Interviewer: The target is a DsrE/DsrF-like family protein from Desulfoluna: MTAQQTPFALFAYRQEPGCFIHVLLNGLDLSDKGHPVKIVLEGPATTLLSELESLDAPLPALFKKASDLGLIDGYCLACATKLGAREGAEASGLAPLSDMSGHPSIARYVEKGYTVINF

The starting design is a 75-residue minibinder: NRERRERERRERRFFLIKLKRLLNRLEEQKPSREEARKRARLFRSNYEDDIRAHRRNPTPELIRLVRELYRIEFQ

A model of the two together, with the target as the first chain:
């Protein structure tokens, strides 16, 4: 019997490319090493969904890779709505997360055994 | 209770969005067989809890999409 490696939920809050890139790099690295990974965009990071194509390399390619592998769990619906990012987020096709008064709940991941890292 | 049922419905909707997105991108991008299997396997592993939870009260759409996921993984 092979035990599942520790699952990680990576919460991306900051919109700065230098911050967001670490979420993607660590998510891809953890996944490549066999850990289940879910990446959650909240706060100002939700505004990145409409801007990804205009950001400097390698960020758009890293996001596309993480997205193609299914690592992006979704985005904070309330944050995207409040910050005027709803249209870009919907165009991304990612799931809107709203289980805690319109926001993604950390408890949802903790209760499922995830290690949660806030960036 | 009402809050739990509402949460479960919302989580089902979100899961279906994620699964449809994966399947649609595979159809659009037409990656190699090996890459398609890898993505399907990773999705299944990453969302194993969601798949298990939704099988207890499946809908025809859920059944069809999960079957397609498994077909791609084990092709």
């Amino acid at each position: 019997m092979t035990a599942q490696q520790t699952p990680f939920a990576l919460f991306a809050y900051r919109q700065e490319p230098g911050c967001f890139i670490h979420v993607l790099l660590n998510g891809l690295d953890l996944s490549d090493k066999g850990h289940p990974v879910k990446i959650v965009l909240e706060g100002p990071a939700t505004t990145l969904l409409s801007e990804l194509e205009s950001l400097d390399a390698p960020l758009p390619a890293l996001f596309k890779k993480a997205s193609d592998l299914g690592l992006i769990d979704g985005y904070c619906l309330a944050c995207a709505t409040k910050l005027g990012a709803r249209e870009g987020a919907e165009a991304s096709g990612l799931a809107p997360l709203s289980d805690m008064s319109g926001h993604p709940s950390i408890a949802r991941y903790v209760e499922k055994g995830y290690t949660v890292i806030n960036f | 209770n009402r809050e739990r049922r509402e949460r479960e419905r919302r989580e089902r909707r979100f899961f279906l969005i994620k699964l449809k997105r994966l399947l649609n991108r595979l159809e659009e991008q037409k990656p190699s067989r090996e890459e398609a299997r890898k993505r399907a396997r990773l999705f299944r592993s990453n969302y194993e809890d969601d798949i298990r939870a939704h099988r207890r009260n499946p809908t025809p759409e859920l059944i069809r999409l999960v079957r397609e996921l498994y077909r791609i993984e084990f092709q």

How does it sit?

Designer: Two helices meet the target. On helix 1, F14 and I17 rest on the target's loop at A95 to L97, while K18 and R25 form salt bridges with target D73 and D68. On helix 2, N46, Y47 and D50 gather around target K38. Every structure and effect described here is a computed prediction, not a measurement.

Interviewer: Do E to W at position 11 and R to L at position 21 hurt binding?

Designer: Yes, they hurt predicted binding, and no reliable pose emerges. Originally, E11 pairs with target R108, and R21 hydrogen-bonds to target S67 and the S92 backbone. Tryptophan lacks the charge and leucine the donors, so either loss may matter.

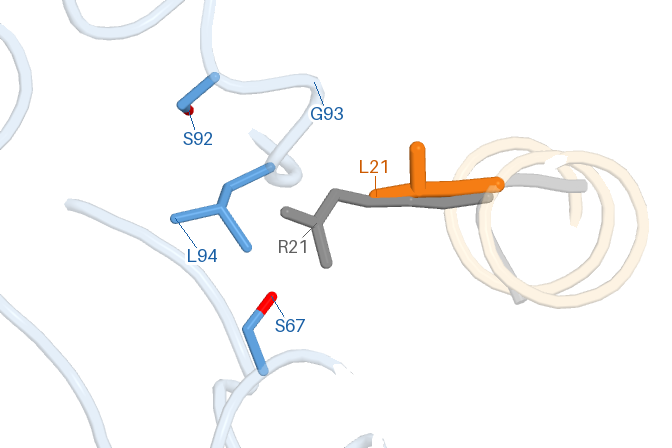
R to L at position 21, with the old side chain gray, the new one orange, and target S67, S92, G93 and L94 blue. Throughout, dashed lines are the polar contacts of just the one model drawn; the discussion ignores those that don't recur across predictions.

Interviewer: Should R to K at position 10 with D to I at position 49 keep, gain or lose binding?

Designer: It is predicted to lose binding. R10 only grazes target S98 and D99, D49 has no stable partner, and the variant's placement is uncertain, so the contacts don't explain this.

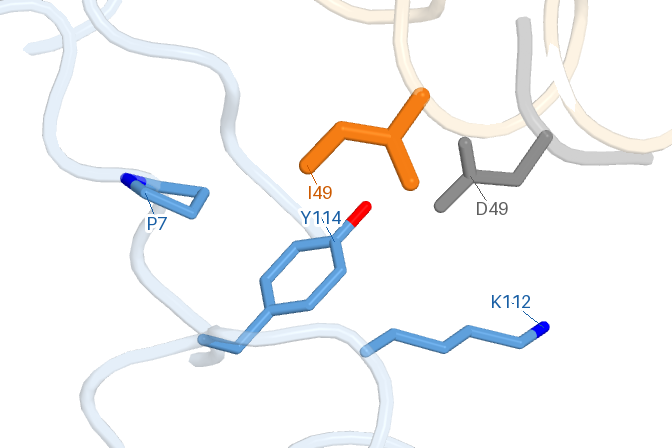
D to I at position 49, with target P7, K112 and Y114.

Interviewer: Is F to Y at position 14 with S to E at position 45 worse than the running best?

Designer: No, it is predicted to be better, and becomes the running best. F14 lies against target P96 and L97. Y14 touches target L97 and R108, and hydrogen-bonds to D99 and the backbone of S98 and D99. Position 45 has no consistent contact either way, so the added hydroxyl is a plausible cause, though it isn't isolated.

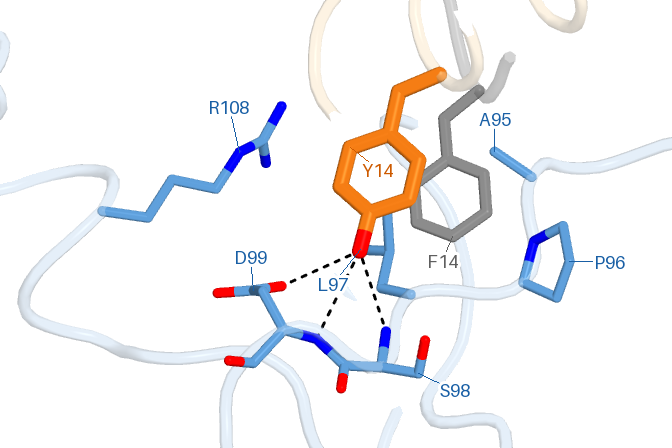
F to Y at position 14, with target A95 to D99 and R108.

Interviewer: Do Y to H at position 14 and Y to I at position 47 make a weaker binder?

Designer: Yes, far weaker in the prediction, with no dependable pose. Y14's hydrogen bonds are at stake, along with Y47's packing against target K38 and its bond to target D73. Smaller side chains may loosen both helices at once.

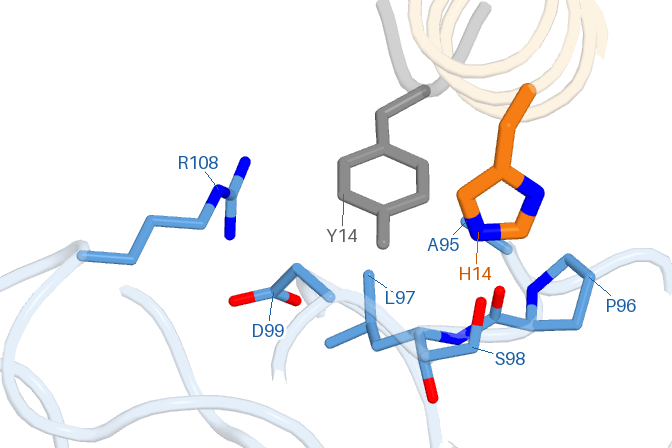
Y to H at position 14, overlaid on the earlier pose, with target A95 to D99 and R108.

Interviewer: Do E to K at position 28 and F to S at position 74 compromise recognition?

Designer: No, predicted recognition improves greatly, and both carry forward. Neither position, on helices 1 and 3 respectively, holds a target contact before or after, so any effect seems indirect. The binder shifts: Y14 settles onto target G93, L94 and A95, and E11 loses its salt bridge to target R108.

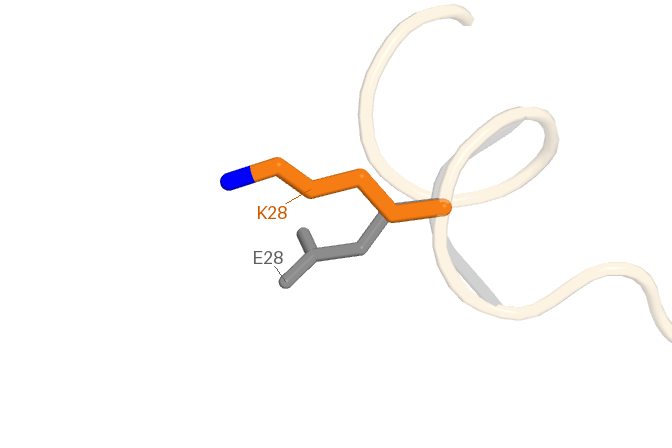
E to K at position 28, with the old binder overlaid on the new pose and no target residue near enough to draw.

Interviewer: Do R to Y at position 25 and L to M at position 42 hurt?

Designer: No, predicted binding is essentially unchanged, and the running best stays. Y25 gives up arginine's salt bridge to target D68 and contact with K65, but still lies against D68 and L69. M42 keeps target G34 and trades P36 for S31. The retained packing may suffice, or the mutations may offset each other.

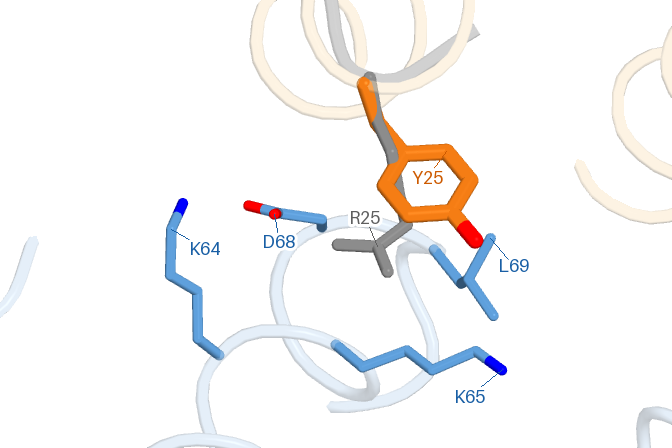
R to Y at position 25, with target K64, K65, D68 and L69.

Interviewer: What is expected of R to V at position 25 with D to I at position 49?

Designer: A large predicted loss of binding, without a trustworthy pose. In the running best, R25 pairs with target D68 and D49 with target K112. These branched hydrophobic replacements can form neither salt bridge.

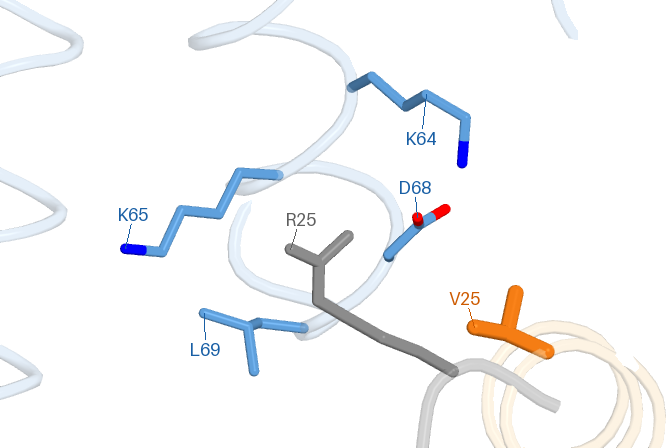
R to V at position 25, with target K64, K65, D68 and L69.

Interviewer: Is Y to H at position 14 with E to R at position 45 worse than the running best?

Designer: Yes, it is predicted to be far worse. H14 bonds to the backbone of target P96 but leaves G93 and L94. Position 45 moves from target Q4 to hydrogen bonds with S31 and G34. The pose shifts and binder L22 loses target D68 and L69, so the new bonds may come at the expense of helix 1's fit.

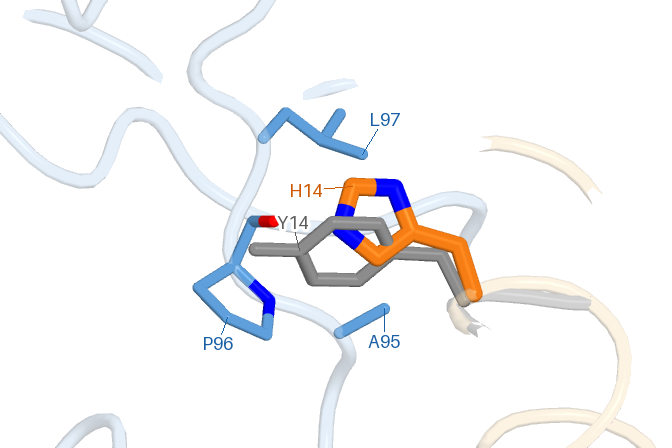
Y to H at position 14, with the old binder overlaid on the new pose beside target A95, P96 and L97.

Interviewer: Do K to Q at position 18 and N to F at position 46 weaken the binder?

Designer: Yes, modelled binding is far weaker, and the pose is unresolved. K18 normally bonds to the backbone of target D73, while N46 bonds to target V37, K38 and Y114. A phenyl ring cannot replace the amide's hydrogen bonds and may crowd that strand, though the blame could be shared.

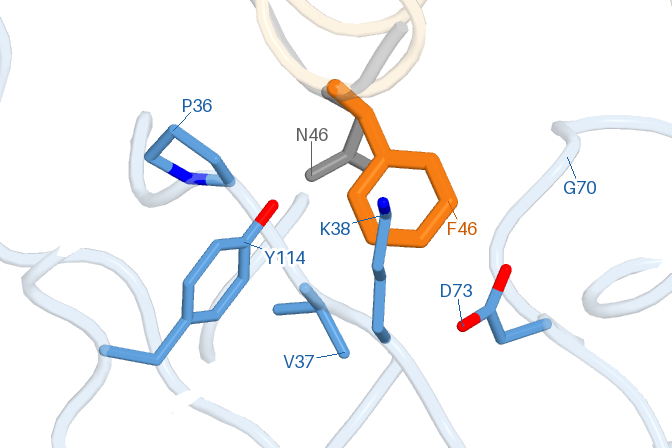
N to F at position 46, overlaid on the earlier pose, with target P36, V37, K38 and Y114.

Interviewer: Do R to V at position 25 and F to G at position 43 compromise recognition?

Designer: Yes, severely, by the prediction. V25 touches only target D68, with no salt bridge, and G43 loses the ring's contact with target G70. Binder N46 also loses its bond to target Y114. Valine may be too short, and glycine may destabilize helix 2.

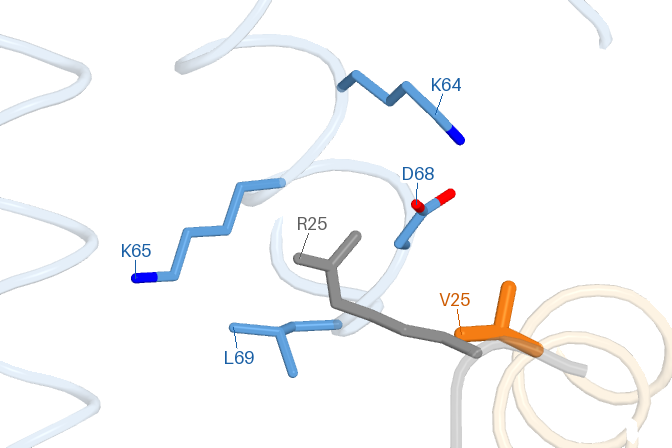
R to V at position 25, beside target K64, K65, D68 and L69.

Interviewer: Do Y to W at position 14 and N to M at position 46 hurt binding?

Designer: Yes, predicted binding suffers badly, and the binder cannot be placed reliably. Tryptophan may be too bulky for Y14's seat on target G93 to P96, and methionine lacks the amide that N46 offers to the target's V37 backbone and Y114.

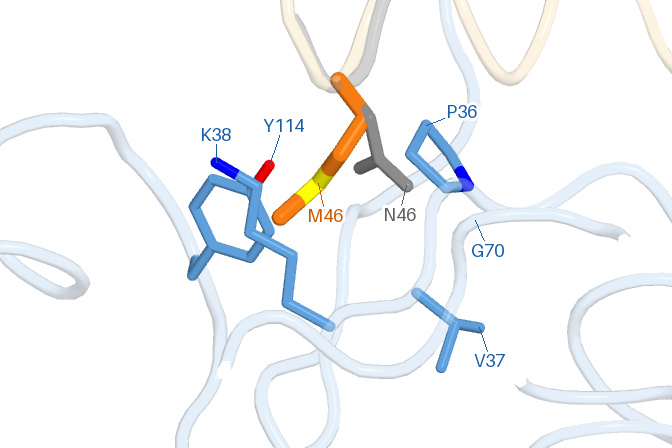
N to M at position 46, overlaid on the earlier pose, with target P36, V37, K38 and Y114.

Interviewer: Would R to I at position 39 with L to T at position 42 keep, gain or lose binding?

Designer: It is expected to lose binding. R39 hydrogen-bonds to target S31 and pairs with D32, whereas I39 merely brushes target L69. L42 covers target G34 and P36, whereas T42 hardly reaches target S31 and H35. Both replacements seem too short.

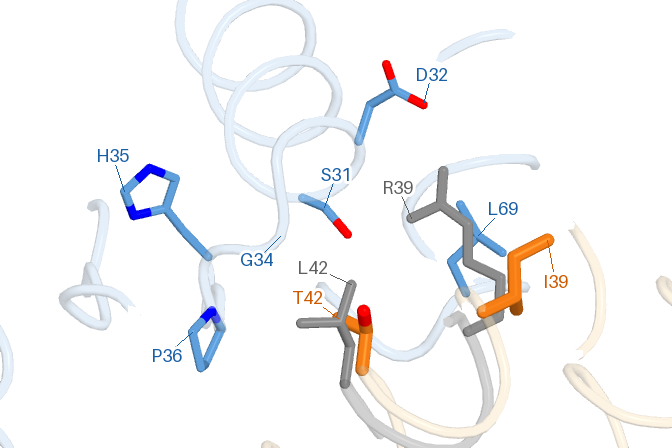
R to I at position 39 and L to T at position 42, with target S31, D32, G34 to P36 and L69.

Interviewer: Is L to R at position 22 with R to V at position 39 worse than the running best?

Designer: Yes, far worse as computed, with no settled pose. L22 sits against target L69, close to the D68 backbone, where a long charged side chain may fit poorly. Valine also cannot supply R39's polar bonds.

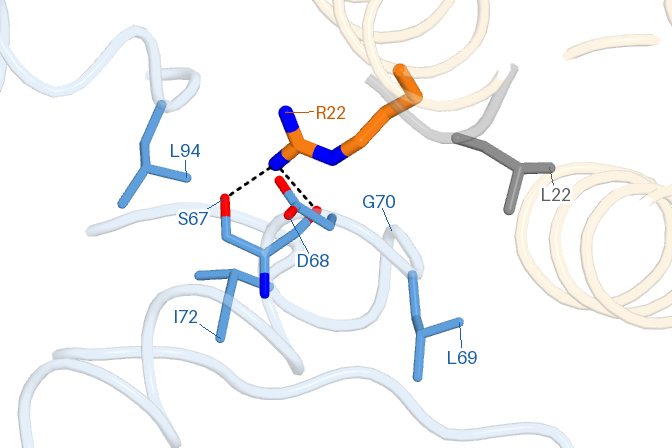
L to R at position 22, with target S67 to G70, I72 and L94.

Interviewer: Do K to R at position 18 and R to E at position 25 make a weaker binder?

Designer: Yes, a much weaker one is predicted. R18 keeps the backbone bond to target D73 and adds a salt bridge, but E25 puts a negative charge beside target D68. Turning that attraction into repulsion is the likelier cause, though the mutations aren't separated.

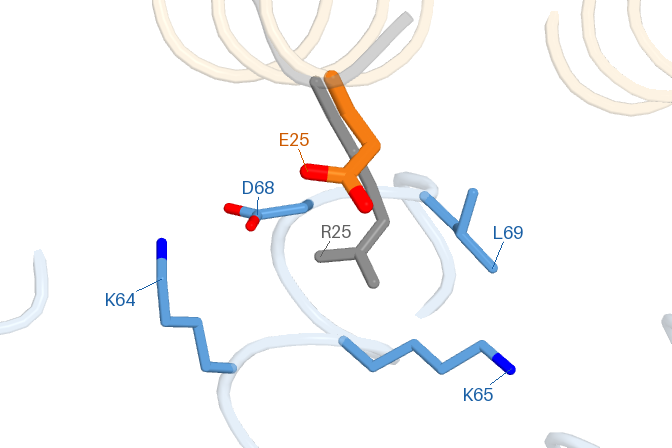
R to E at position 25, with target K64, K65, D68 and L69.

Interviewer: Do E to L at position 45 and Y to H at position 47 compromise recognition?

Designer: Yes, predicted recognition falls sharply. L45 leaves target Q4 and only skims P36. H47 keeps the backbone bond to target G70 but loses tyrosine's packing against target K38. Binder K18 also lets go of target D73, suggesting the disturbance reaches helix 1.

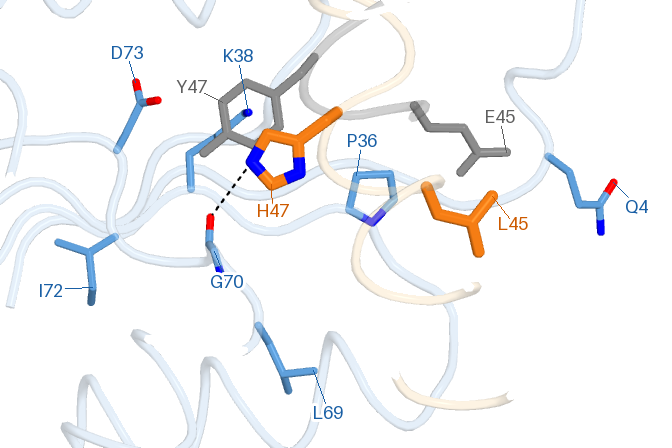
E to L at position 45 and Y to H at position 47, with target Q4, P36, K38, G70 and D73.

Interviewer: Do K to Y at position 18 and R to S at position 21 hurt?

Designer: Yes, predicted binding drops steeply, and no clear pose remains. K18 reaches the target backbone at D73, and R21 reaches target S67 and S92. A rigid ring and a short serine probably cannot stand in for these long, flexible donors.

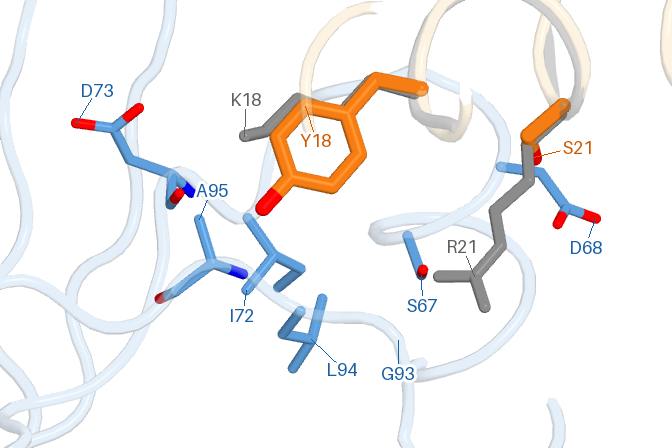
K to Y at position 18 and R to S at position 21, overlaid on the earlier pose, with target S67, D68, D73 and G93 to A95.

Interviewer: What is the outlook for R to Q at position 39 with Y to H at position 47?

Designer: A large loss of binding is expected. Q39 keeps target L69 but loses S31 and D32. H47 again loses target K38, and binder K18 again parts from target D73. That repetition suggests tyrosine helps hold this region together.

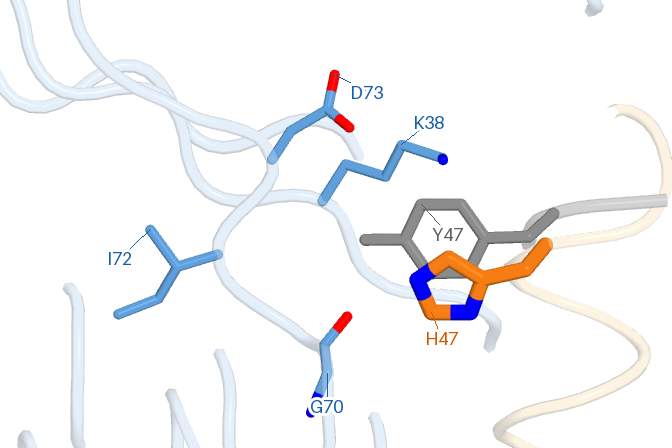
Y to H at position 47, with target K38, G70, I72 and D73.

Interviewer: Is R to Y at position 25 with A to R at position 53 worse than the running best?

Designer: No, it is predicted to be better, and both mutations stay. Y25 again rests on target D68 and L69 without the salt bridge, while position 53 has no lasting contact as either residue. The contacts don't explain the gain: R53 may help indirectly, or M42 may have masked a benefit of Y25 in the earlier trial.

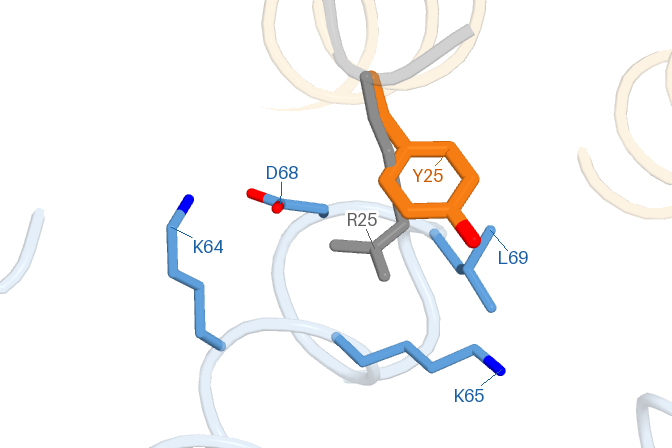
R to Y at position 25, beside target K64, K65, D68 and L69.

Interviewer: Which design is best overall?

Designer: That one, with Y14, Y25, K28, E45, R53 and S74. It is predicted to bind far better than the start, and its interface is modelled with confidence. Its sequence is: NRERRERERRERRYFLIKLKRLLNYLEKQKPSREEARKRARLFRENYEDDIRRHRRNPTPELIRLVRELYRIESQ

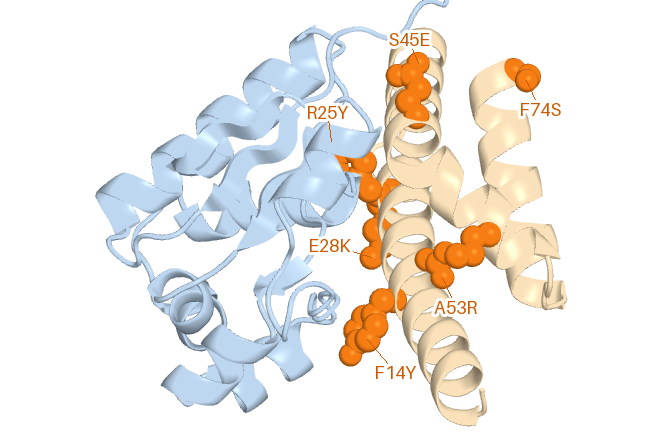
The final complex, with the target pale blue, the binder pale orange and side chains that differ from the start as orange spheres.

Interviewer: What does this target want from a binder?

Designer: Mutations come in pairs here, so each preference is an inference. On helix 1, the predictions favor tyrosine at 14 against the target's G93 to P96 loop, long positive donors at 18 and 21 for the target backbone, and leucine at 22. Tyrosine or arginine at 25 covers target D68 and L69.

On helix 2, they favor arginine at 39 for target S31 and D32, leucine or perhaps methionine at 42, and phenylalanine at 43 over target G70. Asparagine at 46 and tyrosine at 47 engage the target strand around K38, and aspartate at 49 pairs with target K112. E45, K28, R53 and S74 accompany gains, though only E45 consistently touches the target.

The predictions disfavor histidine at 14 or 47, tryptophan at 14, valine or a negative charge at 25, shorter side chains at 39, and hydrophobic replacements for the polar residues at 21, 46 and 49.